# Mutating a nanobody against a TetR-family regulator

The target is a TetR-family transcriptional regulator from Microbacteriaceae.

Target sequence: METEPRASTATAHVLDALVHVIARDGLEAASIDGLAAELDVTVAELTTHFPSKDELLQAAMDHIIAGFRRRFEAMEAATPSVRDRFEQMCMALACVTDDGREAAIVWLWFAAKSTSNDAFAKNYQGAWKRLEERLEKVVAEIYPELHAGSESALLLATLDGIALARASEPPRMPPNRAAYLVENVLRRLDDRSLGAERYND

Starting nanobody, numbered sequentially along the chain: EVQLVESGGGLVQAGGSLGLSCSASGLTFRLSSLGWYRQAPGKQREFVARIYRSGFKLYADTVKGRFTISRDNAKNTVYLQMNSLKPEDTAVYYCSSEDSGGNDYWGQGTLVTVSS

The predicted pose of the binder on its target:
């Protein structure tokens, strides 16, 4: 019989499939009917958890945000150097890998929807605010002599621009170019922080 | 001056394994990213793998799951372990590094030949 643990597992599986469908076929291809067919489940099963397409898309946004949060927590457990975790975090936020590209594509659709939907915009803007606050704390820890607020805002805008190109221009922004740009941005932060002392050795 | 010296190339049968090394001098190794490129006869040089300061690793699609890049900061050495080798992996393999000023450095290359 269906229980809450299986329903919770099914929910994550459904949202993974939705992210994949949007990344592959675009937002217009995302429908409850189409998703039911993709997963070989009934429409009724899906609408029990997601009564409308708007609620489904909102849940997909929360799912992507939660995925990044889990990834960052794993980095904290596995990588003791804050500077090394910072590079790994920035590679993830720039969507360097092909796995990251799917999230970048879906996030682009959410950005567009947020310009014209107030409820969606609130969640979207809140996610960016919390991410910037997290980056600011990390920047302040690594680079105490820099203005962490402005540096983290600039960094996030840069990573977002790389992720956008990963999503929309993959021939021009392949994974190795994206990683190179992240490395370059971080190198510039390191250099600015060290000022005249810097040995590049 | 920066010097990158590759070693470990040779002749190997398809399905076999080979380990490449690249010794680096004249740069701040722990702060550098280092990578491998390869060039088959008559072809353009192509990206193979790169390891970043943090240990972040990136691979070309054609080698994912078969090749492993690693680094030893104490020995100033980057490694490329190549498993399940195919004839199309035959190429001259080049070690590459960038310093913090954006200057590119290249080794002279080591030949890997994979026979059918």
């Amino acid at each position: 019989m269906e229980t809450e643990p299986r329903a919770s597992t099914a929910t994550a599986h459904v949202l993974d499939a939705l992210v994949h469908v949007i990344a592959r076929d675009g937002l217009e291809a995302a429908s409850i009917d189409g998703l039911a067919a993709e997963l070989d489940v009934t429409v009724a099963e899906l609408t029990t958890h997601f009564p409308s397409k708007d609620e489904l898309l909102q849940a997909a946004m929360d799912h992507i945000i939660a995925g990044f949060r889990r990834r960052f927590e794993a980095m904290e457990a596995a990588t003791p150097s804050v500077r090394d975790r910072f590079e790994q975090m920035c590679m993830a936020l720039a969507c360097v890998t092909d796995d990251g590209r799917e999230a970048a594509i879906v996030w682009l659709w959410f950005a567009a929807k947020s310009t014209s939907n107030d409820a969606f915009a609130k969640n979207y803007q809140g996610a960016w605010k919390r991410l910037e606050e997290r980056l600011e704390k990390v920047v302040a820890e690594i680079y105490p002599e820099l203005h962490a607020g402005s540096e983290s805002a600039l960094l996030l805008a840069t990573l977002d621009g790389i992720a956008l190109a990963r999503a929309s221009e993959p021939p021009r922004m392949p994974p190795n170019r994206a990683a190179y740009l992240v490395e370059n941005v971080l190198r510039r932060l390191d250099d600015r922080s060290l000022g005249a002392e810097r040995y590049n050795d | 001056e920066v010097q990158l010296v590759e070693s470990g190339g040779g002749l190997v049968q398809a399905g076999g394994s080979l380990g490449l090394s690249c010794s680096a001098s004249g740069l701040t190794f722990r702060l550098s990213s280092l990578g491998w490129y390869r060039q088959a006869p008559g072809k353009q040089r192509e990206f193979v793998a790169r390891i970043y300061r943090s240990g972040f690793k990136l691979y070309a699609d054609t080698v994912k799951g078969r090749f492993t890049i690693s680094r030893d900061n104490a020995k100033n050495t980057v490694y490329l372990q190549m498993n399940s080798l195919k004839p199309e992996d035959t190429a001259v393999y080049y070690c590459s590094s960038e310093d913090s000023g954006g200057n590119d450095y290249w080794g002279q290359g080591t030949l890997v030949t994979v026979s059918s």

All structures and effects on binding described here are a model's predictions, plausible but unmeasured.

## Candidate 1: p.Arg53Tyr/p.Glu98Thr

The nanobody's Arg53, in CDR2, forms a salt bridge with target Asp190 and lies against the like-charged Arg83. Its Glu98, in CDR3, pairs with target Arg187 but sits near Glu183.

In predicted binding, this variant falls far below the parent sequence, here the starting nanobody. It has no reliable placement on the target. Losing both salt bridges may cost more than relieving the repulsions gains.

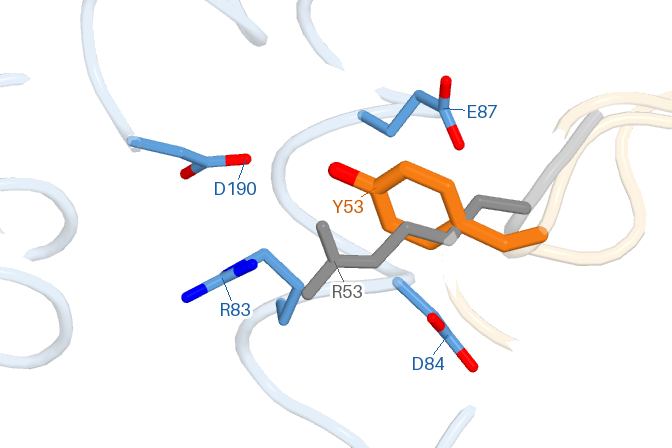
The p.Arg53Tyr site, with the old side chain gray, the new one orange, and target Arg83, Asp84, Glu87 and Asp190 blue. These views use one predicted model apiece and draw its polar contacts as dashes; the description keeps to bonds found in a majority of the models.

## Candidate 2: p.Thr28Ile/p.Ser54Glu

Thr28 in CDR1 makes no consistent contact. Ser54 in CDR2 nestles against target Asp84, Glu87 and Gln88, hydrogen-bonding to Glu87.

Carrying these mutations, the nanobody is predicted to bind far more weakly than the parent sequence, and its position becomes uncertain. A glutamate beside two acidic target residues is a plausible cause, although Ile28 may contribute.

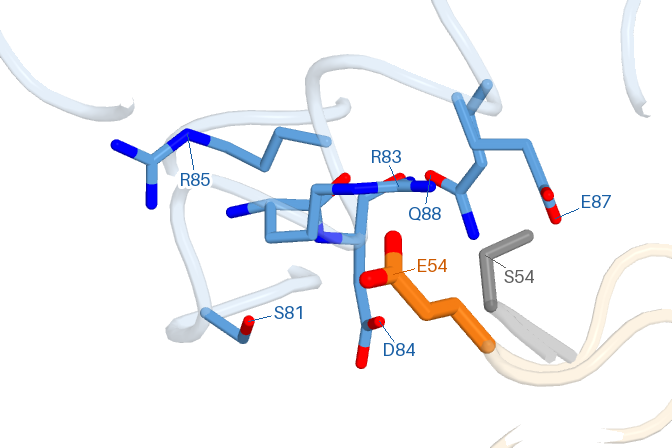
The p.Ser54Glu variant overlaid on the parent's pose, near target Asp84, Glu87 and Gln88.

## Candidate 3: p.Arg30Lys/p.Phe56Ile

Arg30 in CDR1 has no regular partner, while Phe56 in CDR2 rests on target Met91 and Val96.

The mutant looks like a large step backward in the prediction, which finds no dependable binding mode. Isoleucine is still hydrophobic, but may cover this patch less well than a flat ring.

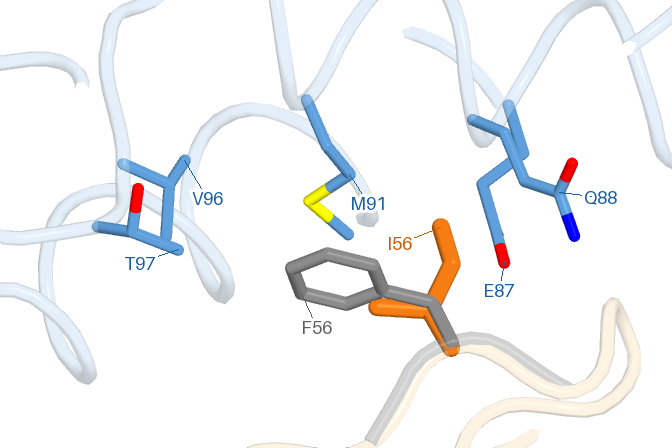
The p.Phe56Ile variant overlaid on the parent's pose, near target Met91 and Val96.

## Candidate 4: p.Phe29Leu/p.Glu98Phe

Phe29 in CDR1 does not steadily touch the target. Binder Glu98 supplies the salt bridge to target Arg187.

Computed binding greatly underperforms that of the parent sequence, and no new contacts can be trusted. A rigid ring may be too bulky at position 98, or Phe29 may be needed to support its own loop.

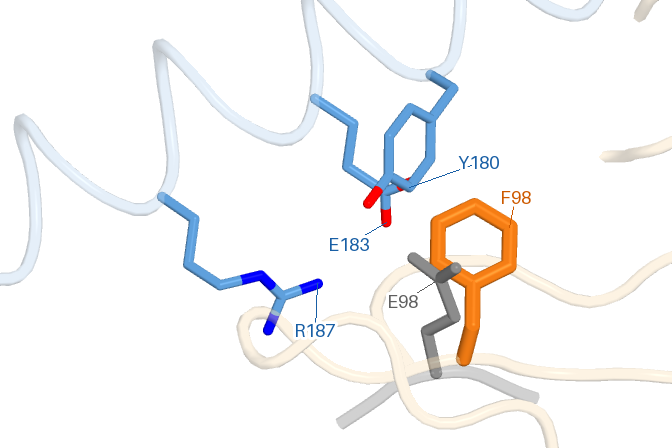
The p.Glu98Phe site with target Tyr180, Glu183 and Arg187.

## Candidate 5: p.Phe29Leu/p.Ser54Thr

Binder Phe29, which lacks a stable contact, now changes together with Ser54, a hydrogen-bond partner of target Glu87.

This nanobody is expected to be a much weaker binder than the parent sequence, with no settled orientation. Threonine keeps the hydroxyl but adds a methyl group that may crowd the site. Leu29, shared with candidate 4, could equally be responsible.

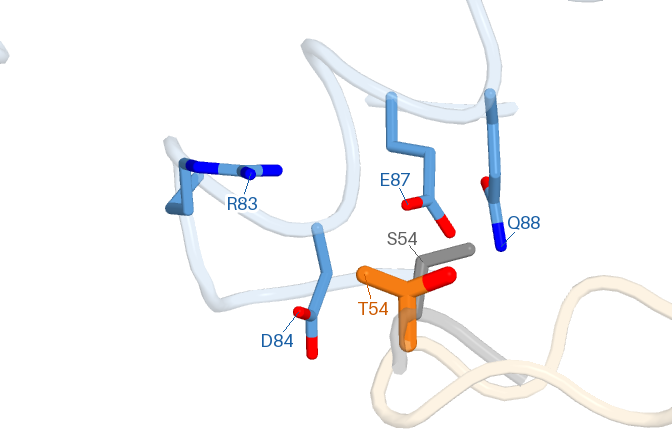
The p.Ser54Thr variant overlaid on the parent's pose, near target Asp84, Glu87 and Gln88.

## Candidate 6: p.Ser33Ala/p.Ser54Pro/p.Ser100Gln

One serine changes in each CDR. Ser33 hydrogen-bonds to target Glu183, Ser54 bonds to target Glu87, and Ser100 leans on target Arg187.

The modelled result is a major setback, and the complex is poorly defined. Alanine removes a hydroxyl, proline restricts the backbone and removes its amide hydrogen, and glutamine adds length. Any of these could matter.

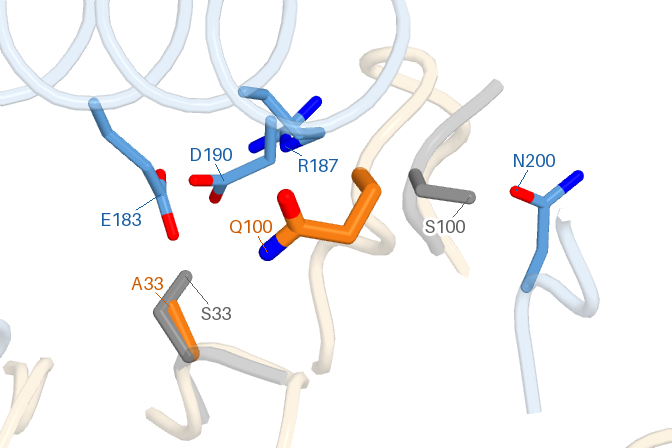
The p.Ser33Ala/p.Ser100Gln sites overlaid on the parent's pose, near target Glu183, Arg187 and Asp190.

## Candidate 7: p.Leu31Lys/p.Glu98Leu/p.Gly101Tyr

Leu31 in CDR1 and Gly101 in CDR3 have no lasting contacts. Binder Glu98 lies near both an opposite charge, target Arg187, and a like one, target Glu183.

This variant outperforms the parent sequence in predicted binding and replaces it. Leu98 packs against target Tyr180 and Glu183, Tyr101 grazes target Arg187, and Lys31 stays unengaged. Elsewhere, binder Arg30 gains a salt bridge to target Asp84, and binder Leu58 reaches target Val96. Exchanging repulsion for nonpolar packing at position 98 may explain the gain, but no mutation is tested alone.

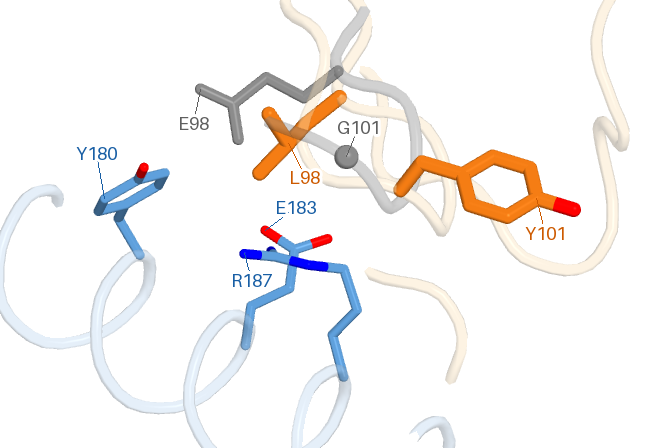
The p.Glu98Leu/p.Gly101Tyr sites with target Tyr180, Glu183 and Arg187.

## Candidate 8: p.Arg30Thr/p.Phe56Tyr

Binder Arg30 now pairs with target Asp84, and binder Phe56 covers target Met91, Val96 and Thr97.

With both mutations, the nanobody is predicted to bind far less well than the parent sequence and cannot be placed with confidence. Threonine cannot keep the salt bridge, and tyrosine may push a hydroxyl into largely nonpolar surroundings.

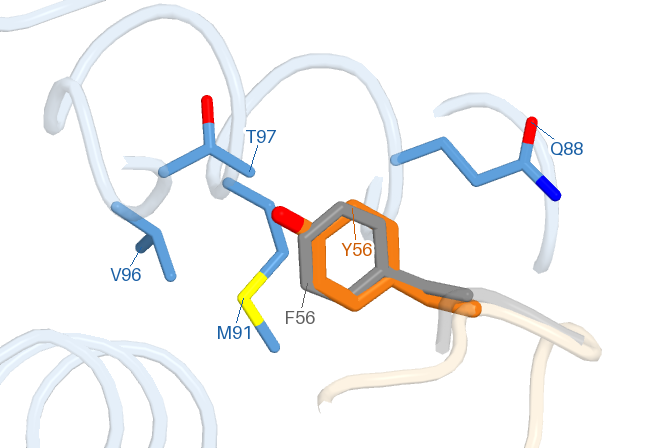
The p.Phe56Tyr site with target Gln88, Met91, Val96 and Thr97.

## Candidate 9: p.Tyr52Ala/p.Ser54Gly

In CDR2, Tyr52 lies across target Met91, Ala179 and Glu183. Ser54 touches target Asp84 and hydrogen-bonds with Glu87 and Gln88.

The mutant looks like an improvement in the prediction and becomes the parent sequence. Ala52 touches only target Glu183, and Gly54 keeps a backbone hydrogen bond with target Glu87. Binder Tyr37 and Arg50 gain hydrogen bonds to target Asn176, and Arg50 forms a salt bridge with Glu183. The binder gives up the Arg30 salt bridge, along with packing of Arg53 on target Arg83 and Leu98 on target Glu183.

Smaller side chains seem to let the nanobody resettle so that other residues reach the target, although the credit belongs to the pair.

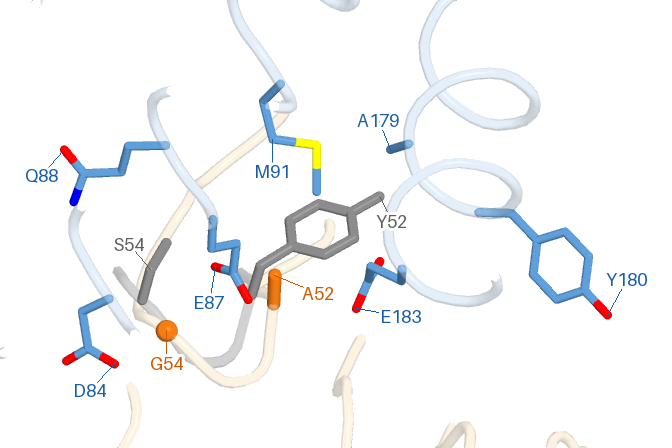
The p.Tyr52Ala/p.Ser54Gly sites with target Glu87, Met91, Ala179 and Glu183.

## Candidate 10: p.Arg50Tyr/p.Phe56Trp/p.Ser100Trp

Arg50 in CDR2 links target Asn176 and Glu183. Binder Phe56 contacts target Glu87, Met91 and Val96, while binder Ser100 skims target Arg187 and Asp191.

Modelled binding falls far short of the parent sequence, with no clear arrangement of the complex. Tyrosine forfeits the salt bridge, and the two tryptophans may be too large to fit.

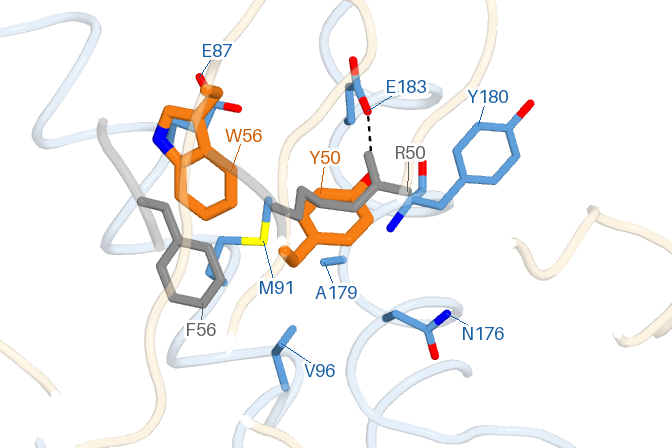
The p.Arg50Tyr/p.Phe56Trp sites with target Met91, Val96, Asn176 and Glu183.

## Candidate 11: p.Lys31Leu/p.Leu98Ile

Binder Lys31, which has no steady partner, reverts to leucine. Binder Leu98, resting on target Tyr180, becomes its β-branched isomer.

Carrying these mutations, the nanobody is predicted to be a stronger binder and becomes the parent sequence. Ile98 still rests on Tyr180 and Leu31 remains unengaged, so the contacts do not explain the gain.

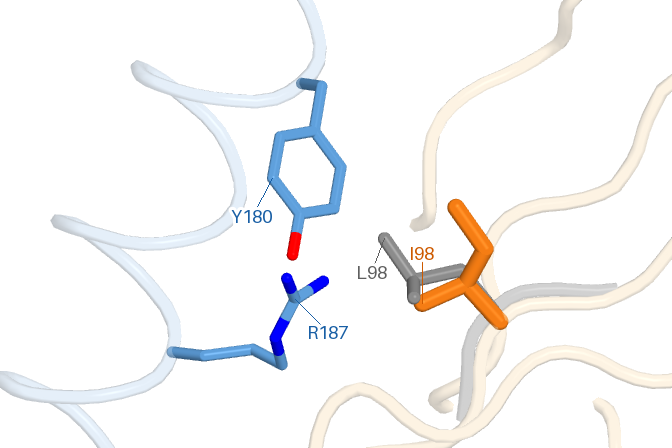
The p.Leu98Ile site with target Tyr180 and Arg187.

## Candidate 12: p.Gly54Asn/p.Gly55Arg

Both of these CDR2 glycines make backbone hydrogen bonds with target Glu87.

In the prediction, the mutant looks like a long step backward and finds no reliable position. Glycine permits tight turns and close approach, so added side chains may distort the loop or hold it away from Glu87.

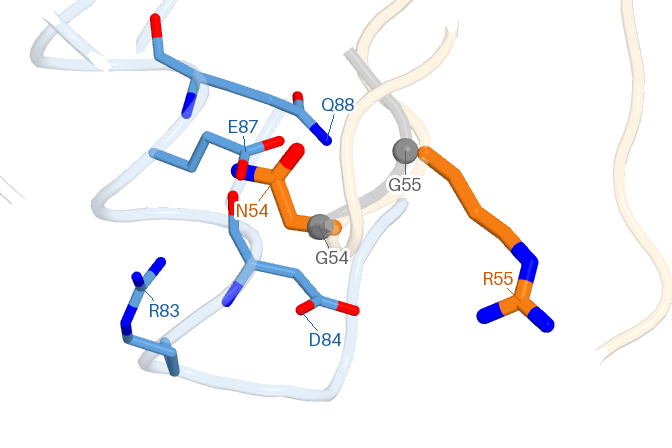
The p.Gly54Asn/p.Gly55Arg variant overlaid on the parent's pose, near target Asp84, Glu87 and Gln88.

## Candidate 13: p.Arg50Leu/p.Gly54Arg

Binder Arg50 bonds to target Asn176 and Glu183 and lies against Tyr180. Binder Gly54 has its backbone hydrogen bond with target Glu87.

The variant's computed binding trails the parent sequence by a wide margin, and its contacts are uncertain. Leucine cannot replace arginine's polar bonds, and Arg54 may be too bulky despite the acidic surface nearby.

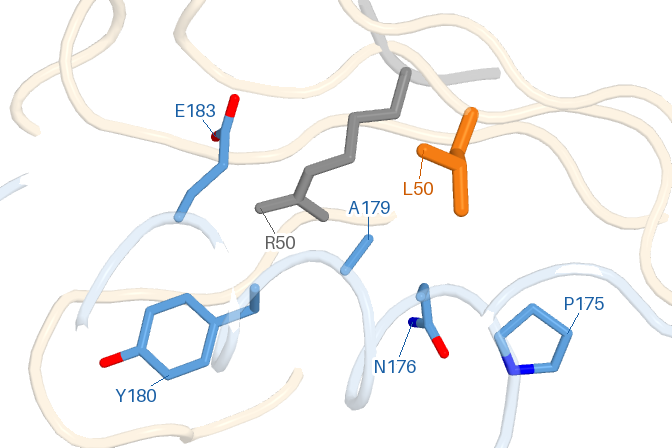
The p.Arg50Leu site with target Asn176, Tyr180 and Glu183.

## Candidate 14: p.Ile98Thr/p.Ser100Asp

In CDR3, Ile98 packs against target Tyr180, and Ser100 brushes target Arg187 and Asp191.

This nanobody is expected to bind about as well as the parent sequence, which is retained. Thr98 only grazes target Tyr180 and Arg187, and Asp100 remains peripheral. A new hydrogen bond from binder Asp104 to Tyr180 may offset the reduced packing.

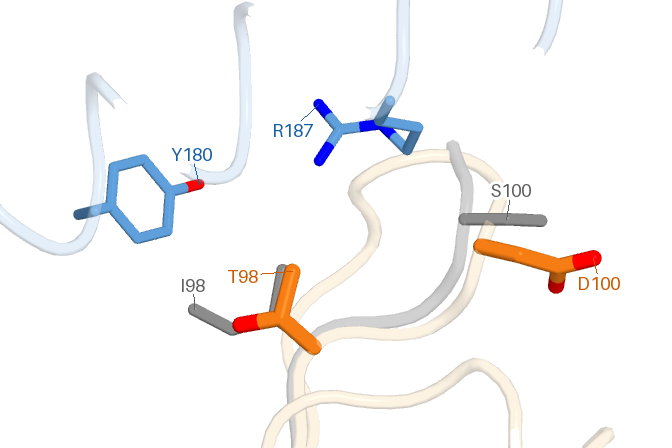
The p.Ile98Thr/p.Ser100Asp sites with target Tyr180 and Arg187.

## Candidate 15: p.Phe56Val/p.Ile98Ser

Binder Phe56 covers target Glu87, Met91 and Val96, with a backbone hydrogen bond to Glu87. Binder Ile98 meets target Tyr180.

The mutant looks much worse than the parent sequence in the model. Val56 touches target Gln88 and Met91 but loses Glu87 and Val96, and Ser98 hardly reaches Tyr180. Binder Ala52 shifts from target Glu183 to Met91, and binder Gly55 and Leu58 lose contacts with target Glu87 and Asn176, respectively. Shrinking both hydrophobic residues apparently unsettles CDR2, despite new contacts from its Arg50 and Arg53.

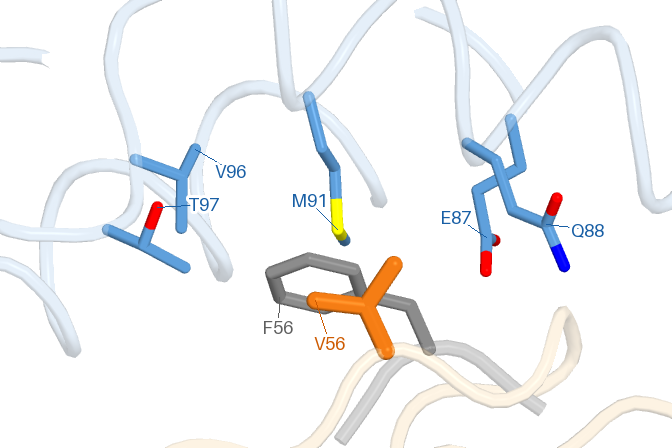
The p.Phe56Val site with target Glu87, Gln88, Met91 and Val96.

## Candidate 16: p.Leu58Trp/p.Asp99Glu

Leu58 in CDR2 fits against target Val96, Pro175 and Asn176. Asp99 in CDR3 just reaches target Arg187.

Predicted binding greatly underperforms that of the parent sequence. Trp58 hydrogen-bonds to target Asn176 and packs against it and Ala179, but leaves Val96 and Pro175. Glu99 stays marginal, while binder Ser100 settles against Arg187. Binder Arg50 loses its bond to Asn176, and binder Phe56 its packing on target Glu87. The large ring probably disrupts more than its new bond repays, though Glu99 cannot be excluded.

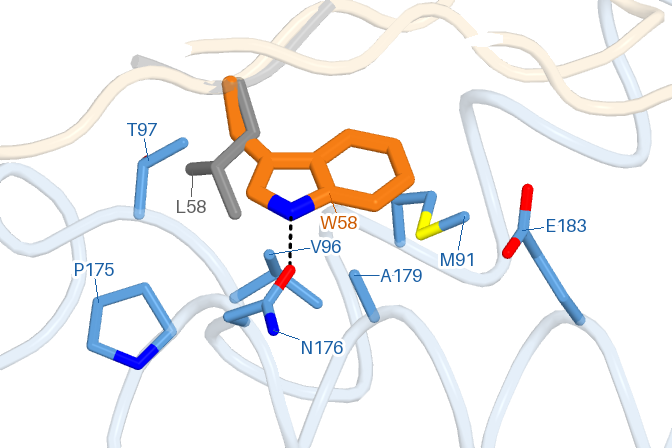
The p.Leu58Trp site with target Val96, Pro175, Asn176 and Ala179.

## Candidate 17: p.Ala52Tyr/p.Gly54Ser

Binder Ala52, touching target Glu183, and binder Gly54, bonded to target Glu87, return to their starting identities.

With these reversions, the nanobody is predicted to bind far more weakly than the parent sequence and has no dependable placement. This agrees with candidate 9 in suggesting that the smaller pair fits better.

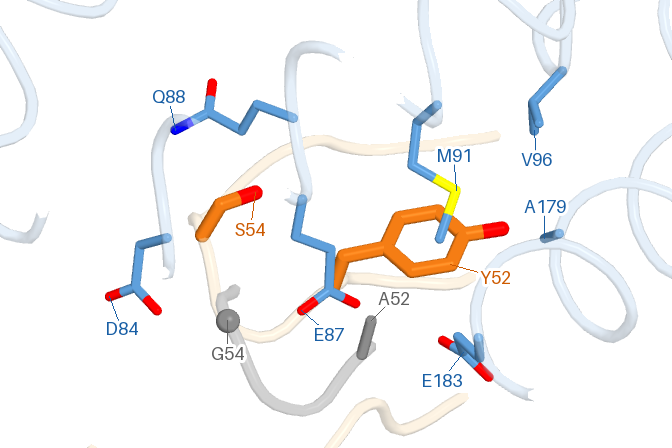
The p.Ala52Tyr/p.Gly54Ser sites with target Glu87, Met91, Ala179 and Glu183.

## The resulting nanobody

The best design is candidate 11, which differs from the start by p.Tyr52Ala/p.Ser54Gly/p.Glu98Ile/p.Gly101Tyr. Its predicted binding is far better than the starting nanobody's, and its interface is modelled with moderate confidence.

Final sequence: EVQLVESGGGLVQAGGSLGLSCSASGLTFRLSSLGWYRQAPGKQREFVARIARGGFKLYADTVKGRFTISRDNAKNTVYLQMNSLKPEDTAVYYCSSIDSYGNDYWGQGTLVTVSS

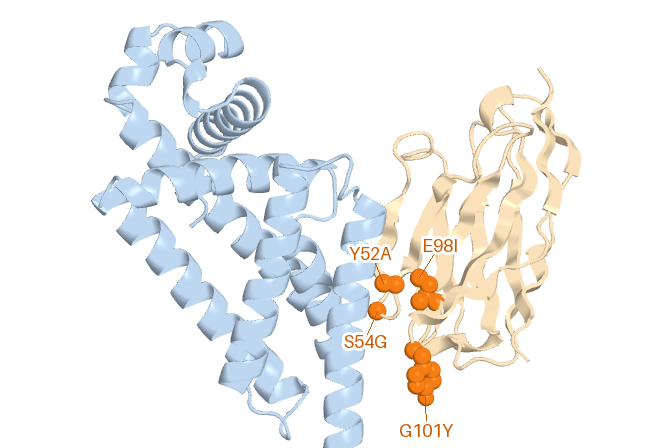
The final complex, with the target pale blue, the nanobody pale orange, and side chains that differ from the start as orange spheres.

## What this target wants from a binder

The predictions favor an interface carried mainly by CDR2. Small residues at positions 52 and 54 work as a pair, and Gly54, Gly55 and Phe56 make backbone hydrogen bonds with target Glu87. Phenylalanine at 56 and leucine at 58 cover the nonpolar surface of target Met91, Val96 and Pro175. Arginine at 50 joins target Asn176 and Glu183, supported by binder Tyr37 and Ser33, while arginine at 53 pairs with target Asp190. In CDR3, a medium-sized uncharged residue such as isoleucine at 98 suits target Tyr180.

The predictions disfavor variants that enlarge binder positions 52, 54, 55 or 58, replace Phe56, or remove Arg50 or Arg53. Because every candidate combines mutations, each of these preferences remains an inference.